# Substitutions in a minibinder against a Caballeronia inclusion body protein

The target was an inclusion body protein from an unclassified Caballeronia, or possibly one domain of it.

Target sequence: MRWVSVATTLMLAITAAHADESSAPATLAQGAQKPALKVYDAHHKAIGLLASYNGADGVYIAINGATTFVRIGRPLDAAGSGTATGAPANAFAWSTLNTAYFESADCSGQPVINYDSNWPRSSVAVRQGADVVVYVGSDTNTTPIPAASILNGTSCVVQKSTMQSVRPESSFDVSQRYPEPLTIDY

Starting minibinder: MTREEIIEKLSEKGYIAFPIDPQGNILFLKKDTIDFIYYDADDGEAQVVTAEDEEFEFYYIEDVVNA

Predicted complex (target, then binder):
Amino acid sequence: MRWVSVATTLMLAITAAHADESSAPATLAQGAQKPALKVYDAHHKAIGLLASYNGADGVYIAINGATTFVRIGRPLDAAGSGTATGAPANAFAWSTLNTAYFESADCSGQPVINYDSNWPRSSVAVRQGADVVVYVGSDTNTTPIPAASILNGTSCVVQKSTMQSVRPESSFDVSQRYPEPLTIDY
Amino acid sequence: MTREEIIEKLSEKGYIAFPIDPQGNILFLKKDTIDFIYYDADDGEAQVVTAEDEEFEFYYIEDVVNA
Repeated sequence: MRWVSVATTLMLAITAAHADESSAPATLAQGAQKPALKVYDAHHKAIGLLASYNGADGVYIAINGATTFVRIGRPLDAAGSGTATGAPANAFAWSTLNTAYFESADCSGQPVINYDSNWPRSSVAVRQGADVVVYVGSDTNTTPIPAASILNGTSCVVQKSTMQSVRPESSFDVSQRYPEPLTIDY
Repeated sequence: MTREEIIEKLSEKGYIAFPIDPQGNILFLKKDTIDFIYYDADDGEAQVVTAEDEEFEFYYIEDVVNA
């Protein structure tokens, strides 16, 4: 159950078969399904299939007893508020452009997670410098949880609100597990 | 295979389809485990994750359902 080279299997079968004319290879490949796009980390380790959920690109990750969707996007500028200019076209980053809500007034501590699903589990990503921490919500019904601040990227704003939310049950540093920059490829 | 056939066969293996998106891609989850299959219906490849190693492999969906 390690990495699998599907393309190698198909190509070896084609190579082994030829006393035939060169135009026949297209016919031999007609039954094969094509590979899907995948997301890779900085070490070219595959993270998962590129998935799309509610208008966001990302990957599903199973960790700490839950499966959650973790968003990717274009790299952020130095202020953490927008897309970095001049980034290579094939470079991506773990996305924290979703709003994160905090019970504290200074975006400290754990976020609360505005939530609607136990399967897959809801989560929110928070960037702290080079680290991106994904907070995975508890497998419980939501309750109204007062928030006193909002984090957008790296910009913390004092703002009170109360939302149907869950508190985190676990967290993981996705940037340490799968270092940026990310790439998308077959 | 049709989406309905894939869902039925993976149901026999304990997988439940969640969420079904408008593009036909399907996340399959298995109760009481972290096991999942994410199936790209346009391309036919699937990501398969098992609880034993938390690593994943890529397979064509027919190989997954017939395993």

All structures and changes in binding described here were predicted computationally, and none was measured in the lab.

## 1. Glu57Lys

Glu57Lys scored below the starting design, which remained the baseline. The binder's Glu57, in its fourth strand, had rested against the target's Trp3. The variant could not be placed reliably on the target, so the charge reversal may have been unfavorable, but that contact alone did not explain why.

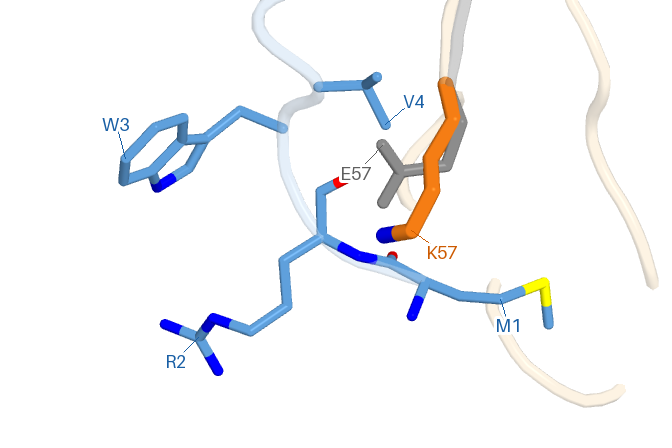
Glu57Lys overlaid on the baseline pose near target Arg2 and Trp3, with the old side chain gray, the new one orange and target residues blue. Dashes in these pictures mark polar contacts in a single prediction; the text goes by what most predictions agree on, which may be fewer bonds.

## 2. Glu57Lys/Phe58Met

The pair Glu57Lys/Phe58Met underperformed the baseline in silico. The binder's Phe58 had laid its ring against target Lys38, Ala46, Gly48 and Leu49, and the variant had no dependable binding mode. Since Glu57Lys was unfavorable by itself, the methionine could not be assigned any blame.

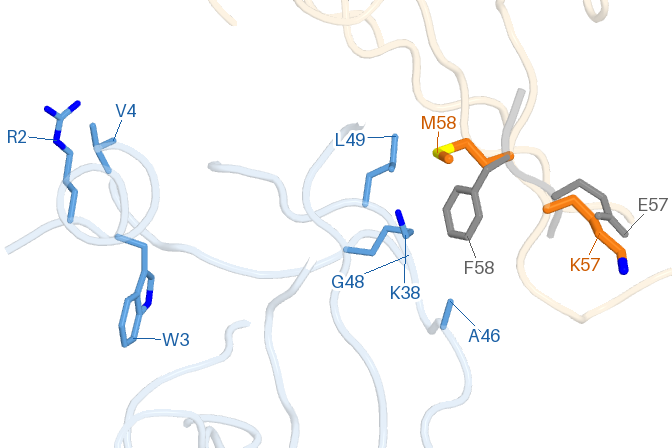
Glu57Lys/Phe58Met with target Trp3, Lys38, Ala46, Gly48 and Leu49.

## 3. Asp43Asn/Glu54Asp

The predicted effect of Asp43Asn/Glu54Asp was about neutral, and the baseline stayed. In a binder loop, Asn43 still touched target Lys34, Pro35 and Ala36 but lacked the aspartate's salt bridge to Lys34. Shortening the binder's Glu54 removed only glancing contacts around target Ala62 and Arg177. The Lys34 salt bridge therefore looked dispensable.

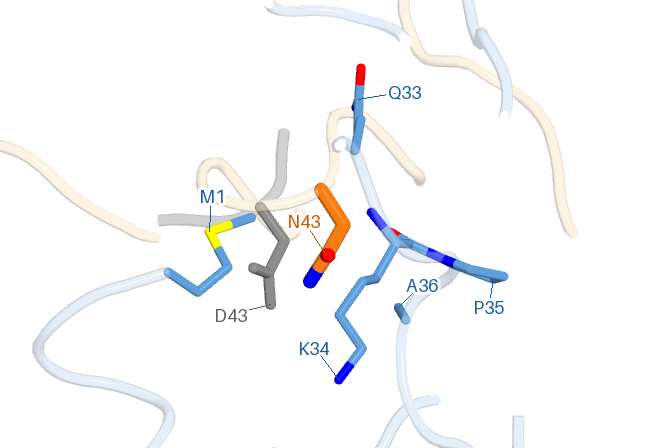
Asp43Asn beside target Lys34, Pro35 and Ala36.

## 4. Leu27Asp/Leu29His

Leu27Asp/Leu29His was a far poorer predicted binder than the baseline. Both leucines sat in the binder's first strand, Leu27 against target Tyr60 and Pro120, and Leu29 against target Thr67 and Trp119. No reliable complex emerged with the replacements. Burying polar groups on this largely hydrophobic patch was probably costly, though the two effects could not be separated.

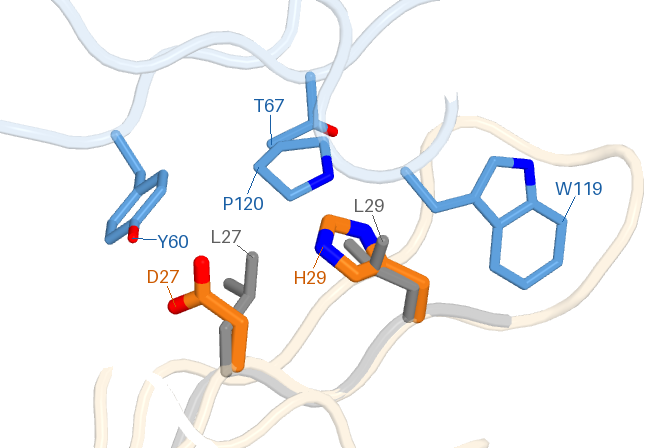
Leu27Asp/Leu29His overlaid on the baseline pose, with target Tyr60, Thr67, Trp119 and Pro120.

## 5. Glu54Met

Glu54Met scored level with the baseline and was not kept. The binder's loop glutamate had only grazed target Ala62, Ile63, Asn64 and Arg177, and methionine merely brushed Ala62, apparently burying too little surface to matter. Binder Gln47 also gained a hydrogen bond to the backbone of target Tyr60, without evident benefit.

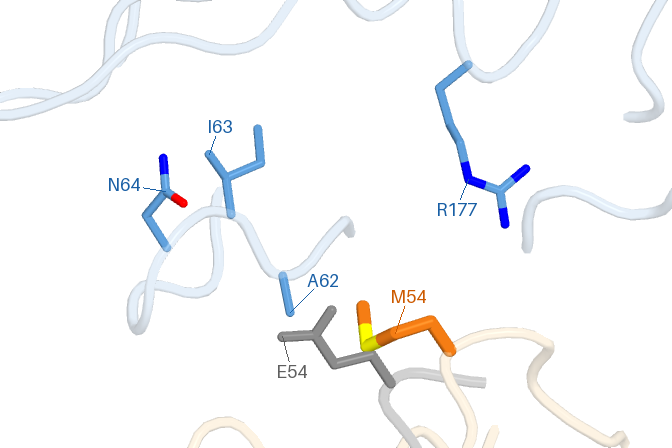
Glu54Met near target Ala62, Ile63, Asn64 and Arg177.

## 6. Gln47Leu

With Gln47Leu, the design was expected to be a much weaker binder than the baseline. Gln47, in the binder's third strand, had lain against target Gly48 and Leu49 and hydrogen-bonded to the Leu49 backbone. Leucine is similar in size, but its side chain cannot make that bond, which may be why the variant found no convincing position.

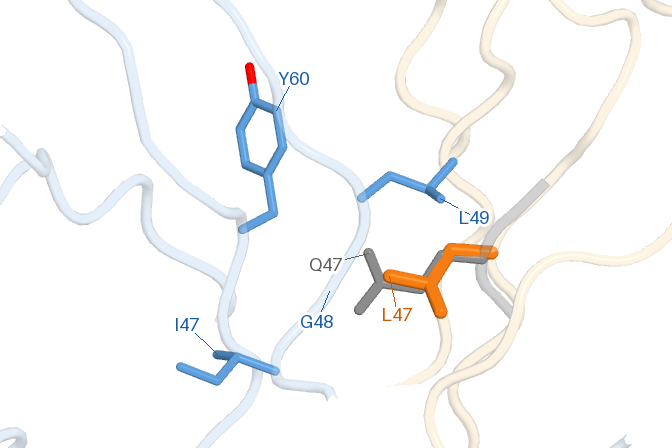
Gln47Leu overlaid on the baseline pose, with target Gly48, Leu49 and Tyr60.

## 7. Phe56Pro

Phe56Pro outperformed the baseline in silico by a wide margin and replaced it. The binder's loop phenylalanine had covered target Ala46, Ile47 and Gly48, whereas proline only skimmed Ala46, Ile47 and Tyr178. Meanwhile, binder Glu55 gained a salt bridge to target Arg177, and binder Gln47 a hydrogen bond to the backbone of target Tyr60.

Proline restricts backbone motion and may have held the loop in a more suitable shape. The Gln47 bond was unlikely to be the whole explanation, because it had also appeared with Glu54Met.

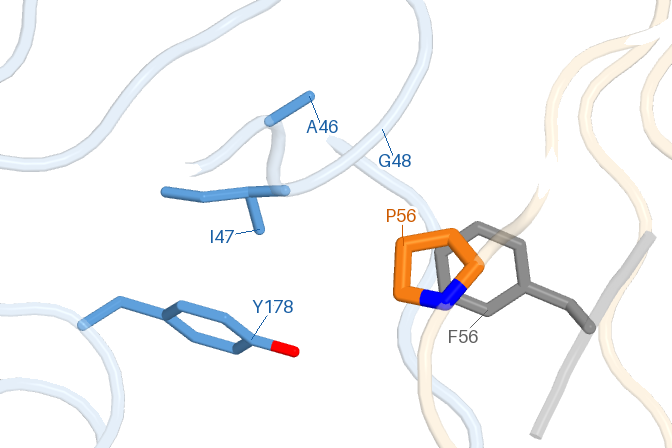
Phe56Pro with target Ala46, Ile47, Gly48 and Tyr178.

## 8. Leu27Trp

Leu27Trp made little predicted difference, so the Phe56Pro baseline stood. The binder's leucine had contacted target Tyr60 and Pro120. In a shifted pose, tryptophan met Tyr60 and Trp119 and hydrogen-bonded to Tyr60. This patch seemed to accept a larger hydrophobic side chain without rewarding it.

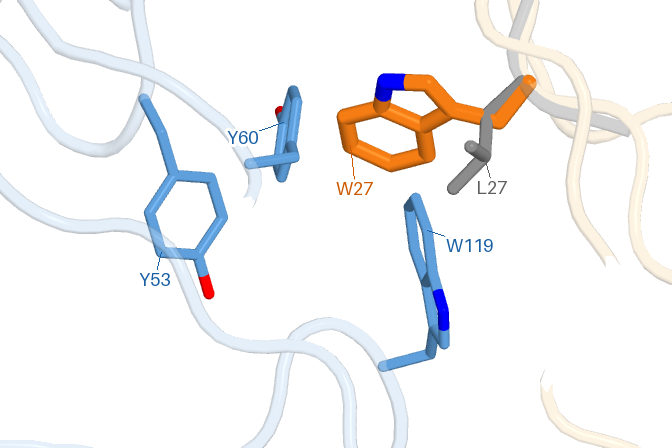
Leu27Trp with target Tyr53, Tyr60 and Trp119, the earlier binder superimposed on the new pose.

## 9. Phe18Thr/Asp43Ser

The predicted effect of Phe18Thr/Asp43Ser was positive, and both loop substitutions joined the baseline. Binder Thr18 touched target Trp119, as phenylalanine had. Binder Ser43 stayed against target Pro35 and Ala36 but gave up the aspartate's contacts with Lys34, including the salt bridge and a backbone hydrogen bond. The binder also shifted, and its Glu45 gained packing against target Ala36. Smaller side chains may have allowed better seating, but neither substitution was tested alone.

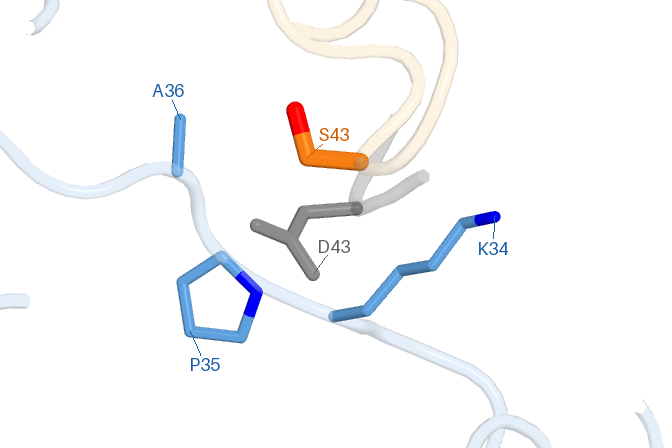
Asp43Ser beside target Lys34, Pro35 and Ala36.

## 10. Ile34Ala

Ile34Ala was a better predicted binder than the baseline and was carried forward. The binder's loop isoleucine had touched target Ala62 and Gly65. Alanine sat against Gly65 and Ala66, and its backbone hydrogen-bonded to target Thr67. Binder Glu54 also gained contact with target Ala62 and a hydrogen bond to the Asn64 backbone. Removing bulk plausibly let both binder loops settle around this turn of the target.

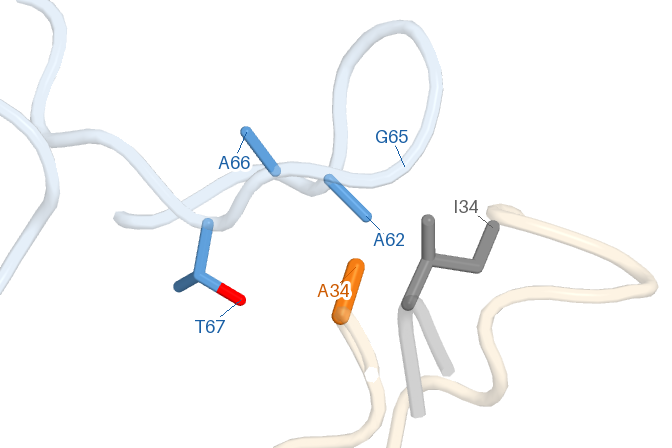
Ile34Ala with target Ala62, Gly65, Ala66 and Thr67.

## 11. Phe36Ile/Glu55Asp

Phe36Ile/Glu55Asp scored below the baseline and was dropped. In the binder's second strand, Phe36 had spanned target Tyr60, Ile61, Ala62 and Thr67, while isoleucine reached only Ala62 and Thr67. The binder's Leu27 and Leu29 lost some packing too. Binder Asp55 preserved the glutamate's salt bridges to target Lys45 and Arg177, so the contacts hinted at a cost from losing the ring, though no variant isolated it.

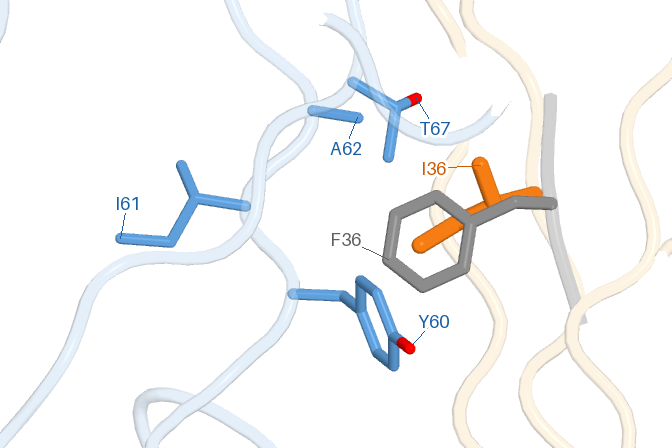
Phe36Ile with target Tyr60, Ile61, Ala62 and Thr67.

## 12. Phe58Val

In silico, Phe58Val roughly matched the baseline, which was retained. Of the binder ring's contacts with target Lys38, Ala46, Gly48 and Leu49, valine kept only Leu49. The pose moved, losing polar links to target Lys38 and Tyr60 but adding packing against Trp119 and Ala62, which may have compensated.

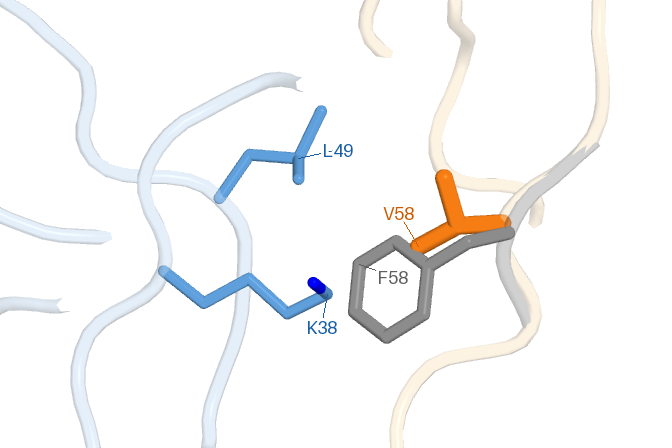
Phe58Val with target Lys38 and Leu49, the earlier binder superimposed on the new pose.

## 13. Ala34Met/Pro56Lys

Ala34Met/Pro56Lys was expected to be a weaker binder than the baseline and was set aside. Binder Met34 added contacts with target Ala62 and Ile63, but the pose shifted and binder Glu54 lost its hold on Ala62 and Asn64. Binder Lys56 still touched target Ile47 and hydrogen-bonded to Tyr178, yet brought a positive charge close to Arg177. Crowding, repulsion or the loss of proline's rigidity could each have contributed.

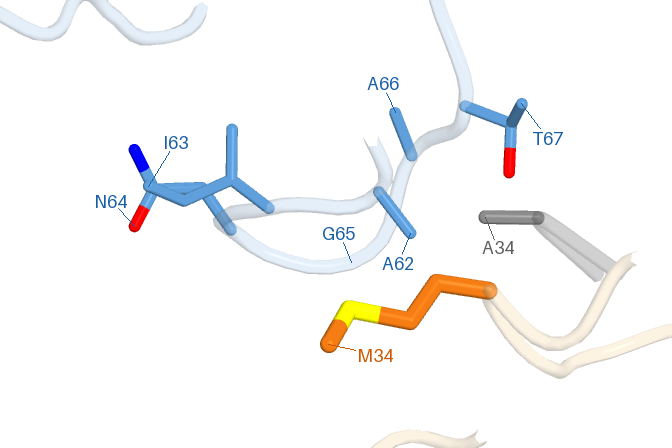
Ala34Met beside the target segment from Ala62 to Thr67.

## 14. Asp40Lys

Asp40Lys scored about the same as the baseline and was not adopted. In the binder's second strand, aspartate had touched target Ala36, whereas the longer lysine reached Leu49 and hydrogen-bonded to the Leu50 backbone. Binder Glu45 lost its salt bridge to target Lys38, possibly offsetting that gain.

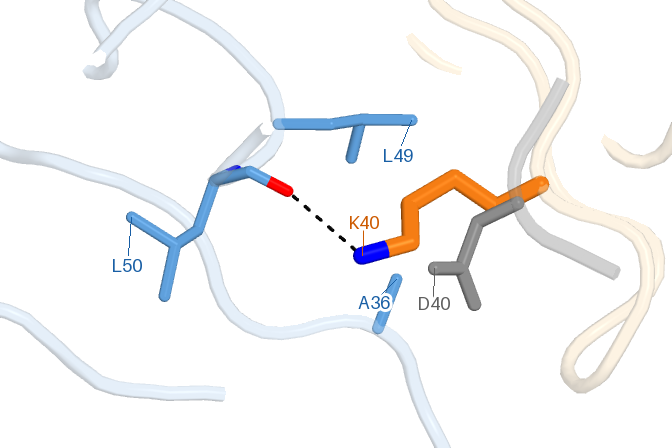
Asp40Lys with target Ala36, Leu49 and Leu50.

## 15. Gln47Ser/Phe58Tyr

For Gln47Ser/Phe58Tyr, the predicted effect was roughly neutral, leaving the baseline unchanged. Binder Ser47 still touched target Leu49 but lacked glutamine's hydrogen bonds to the Leu49 and Tyr60 backbones. Binder Tyr58 kept the ring's contacts and added a hydrogen bond to the backbone of target Gly48. Glutamine was thus replaceable in this setting, perhaps because serine was small and polar, or because tyrosine supplied another bond to the same target strand.

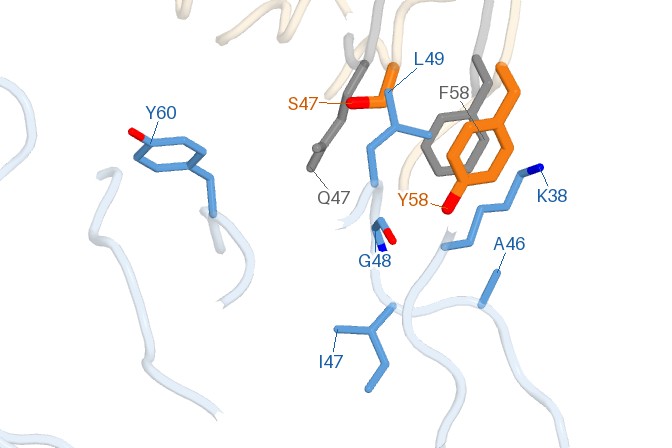
Gln47Ser/Phe58Tyr with target Lys38, Gly48, Leu49 and Tyr60.

## 16. Ser43Thr

Ser43Thr was about as good a predicted binder as the baseline and did not replace it. The binder's threonine kept serine's contacts with target Pro35 and Ala36 and also reached Lys34. An extra methyl group in this loop seemed to matter little.

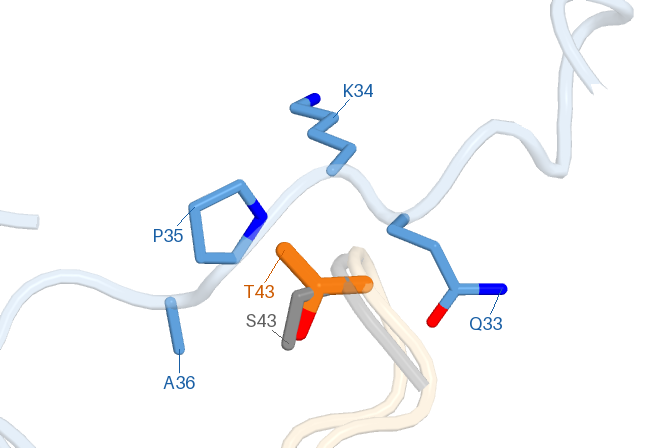
Ser43Thr beside target Lys34, Pro35 and Ala36.

## The best design and what the predictions favored

The best design was variant 10, carrying Phe18Thr/Ile34Ala/Asp43Ser/Phe56Pro. It scored far above the start, and its interface was predicted with confidence.

Final sequence: MTREEIIEKLSEKGYIATPIDPQGNILFLKKDTADFIYYDADSGEAQVVTAEDEEPEFYYIEDVVNA

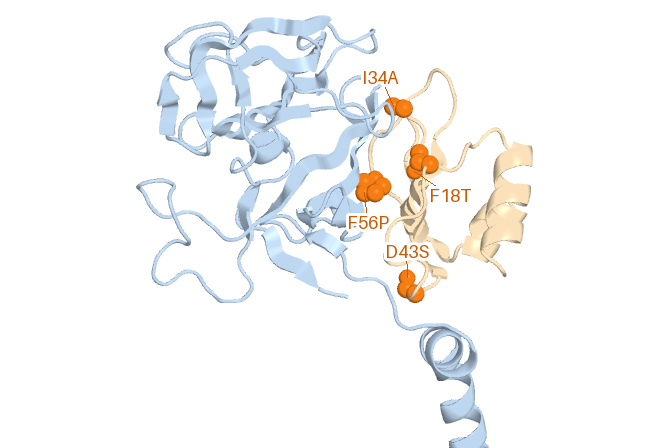
The final complex, with the target pale blue, the binder pale orange and side chains that differ from the start as orange spheres.

The predictions favored a hydrophobic binder face, with Leu27, Leu29, Phe36 and Tyr38 covering the target around Tyr60, Thr67 and Trp119. Beside it, the target's Gly48 and Leu49 appeared to want a backbone hydrogen-bond partner, supplied by binder Gln47. Binder positions 40 and 58 were more permissive.

In the binder's loops, the preferred residues were compact: proline at 56, alanine at 34, and threonine at 18 together with serine at 43. The binder's acidic Glu45, Glu54 and Glu55 complemented the target's Lys38, Lys45 and Arg177, although their individual value was not established.

The predictions argued against leucine at binder position 47 and lysine at 57. From paired substitutions only, they also disfavored polar residues at 27 and 29, losing the ring at 36 while shortening 55, and combining bulk at 34 with a positive charge at 56.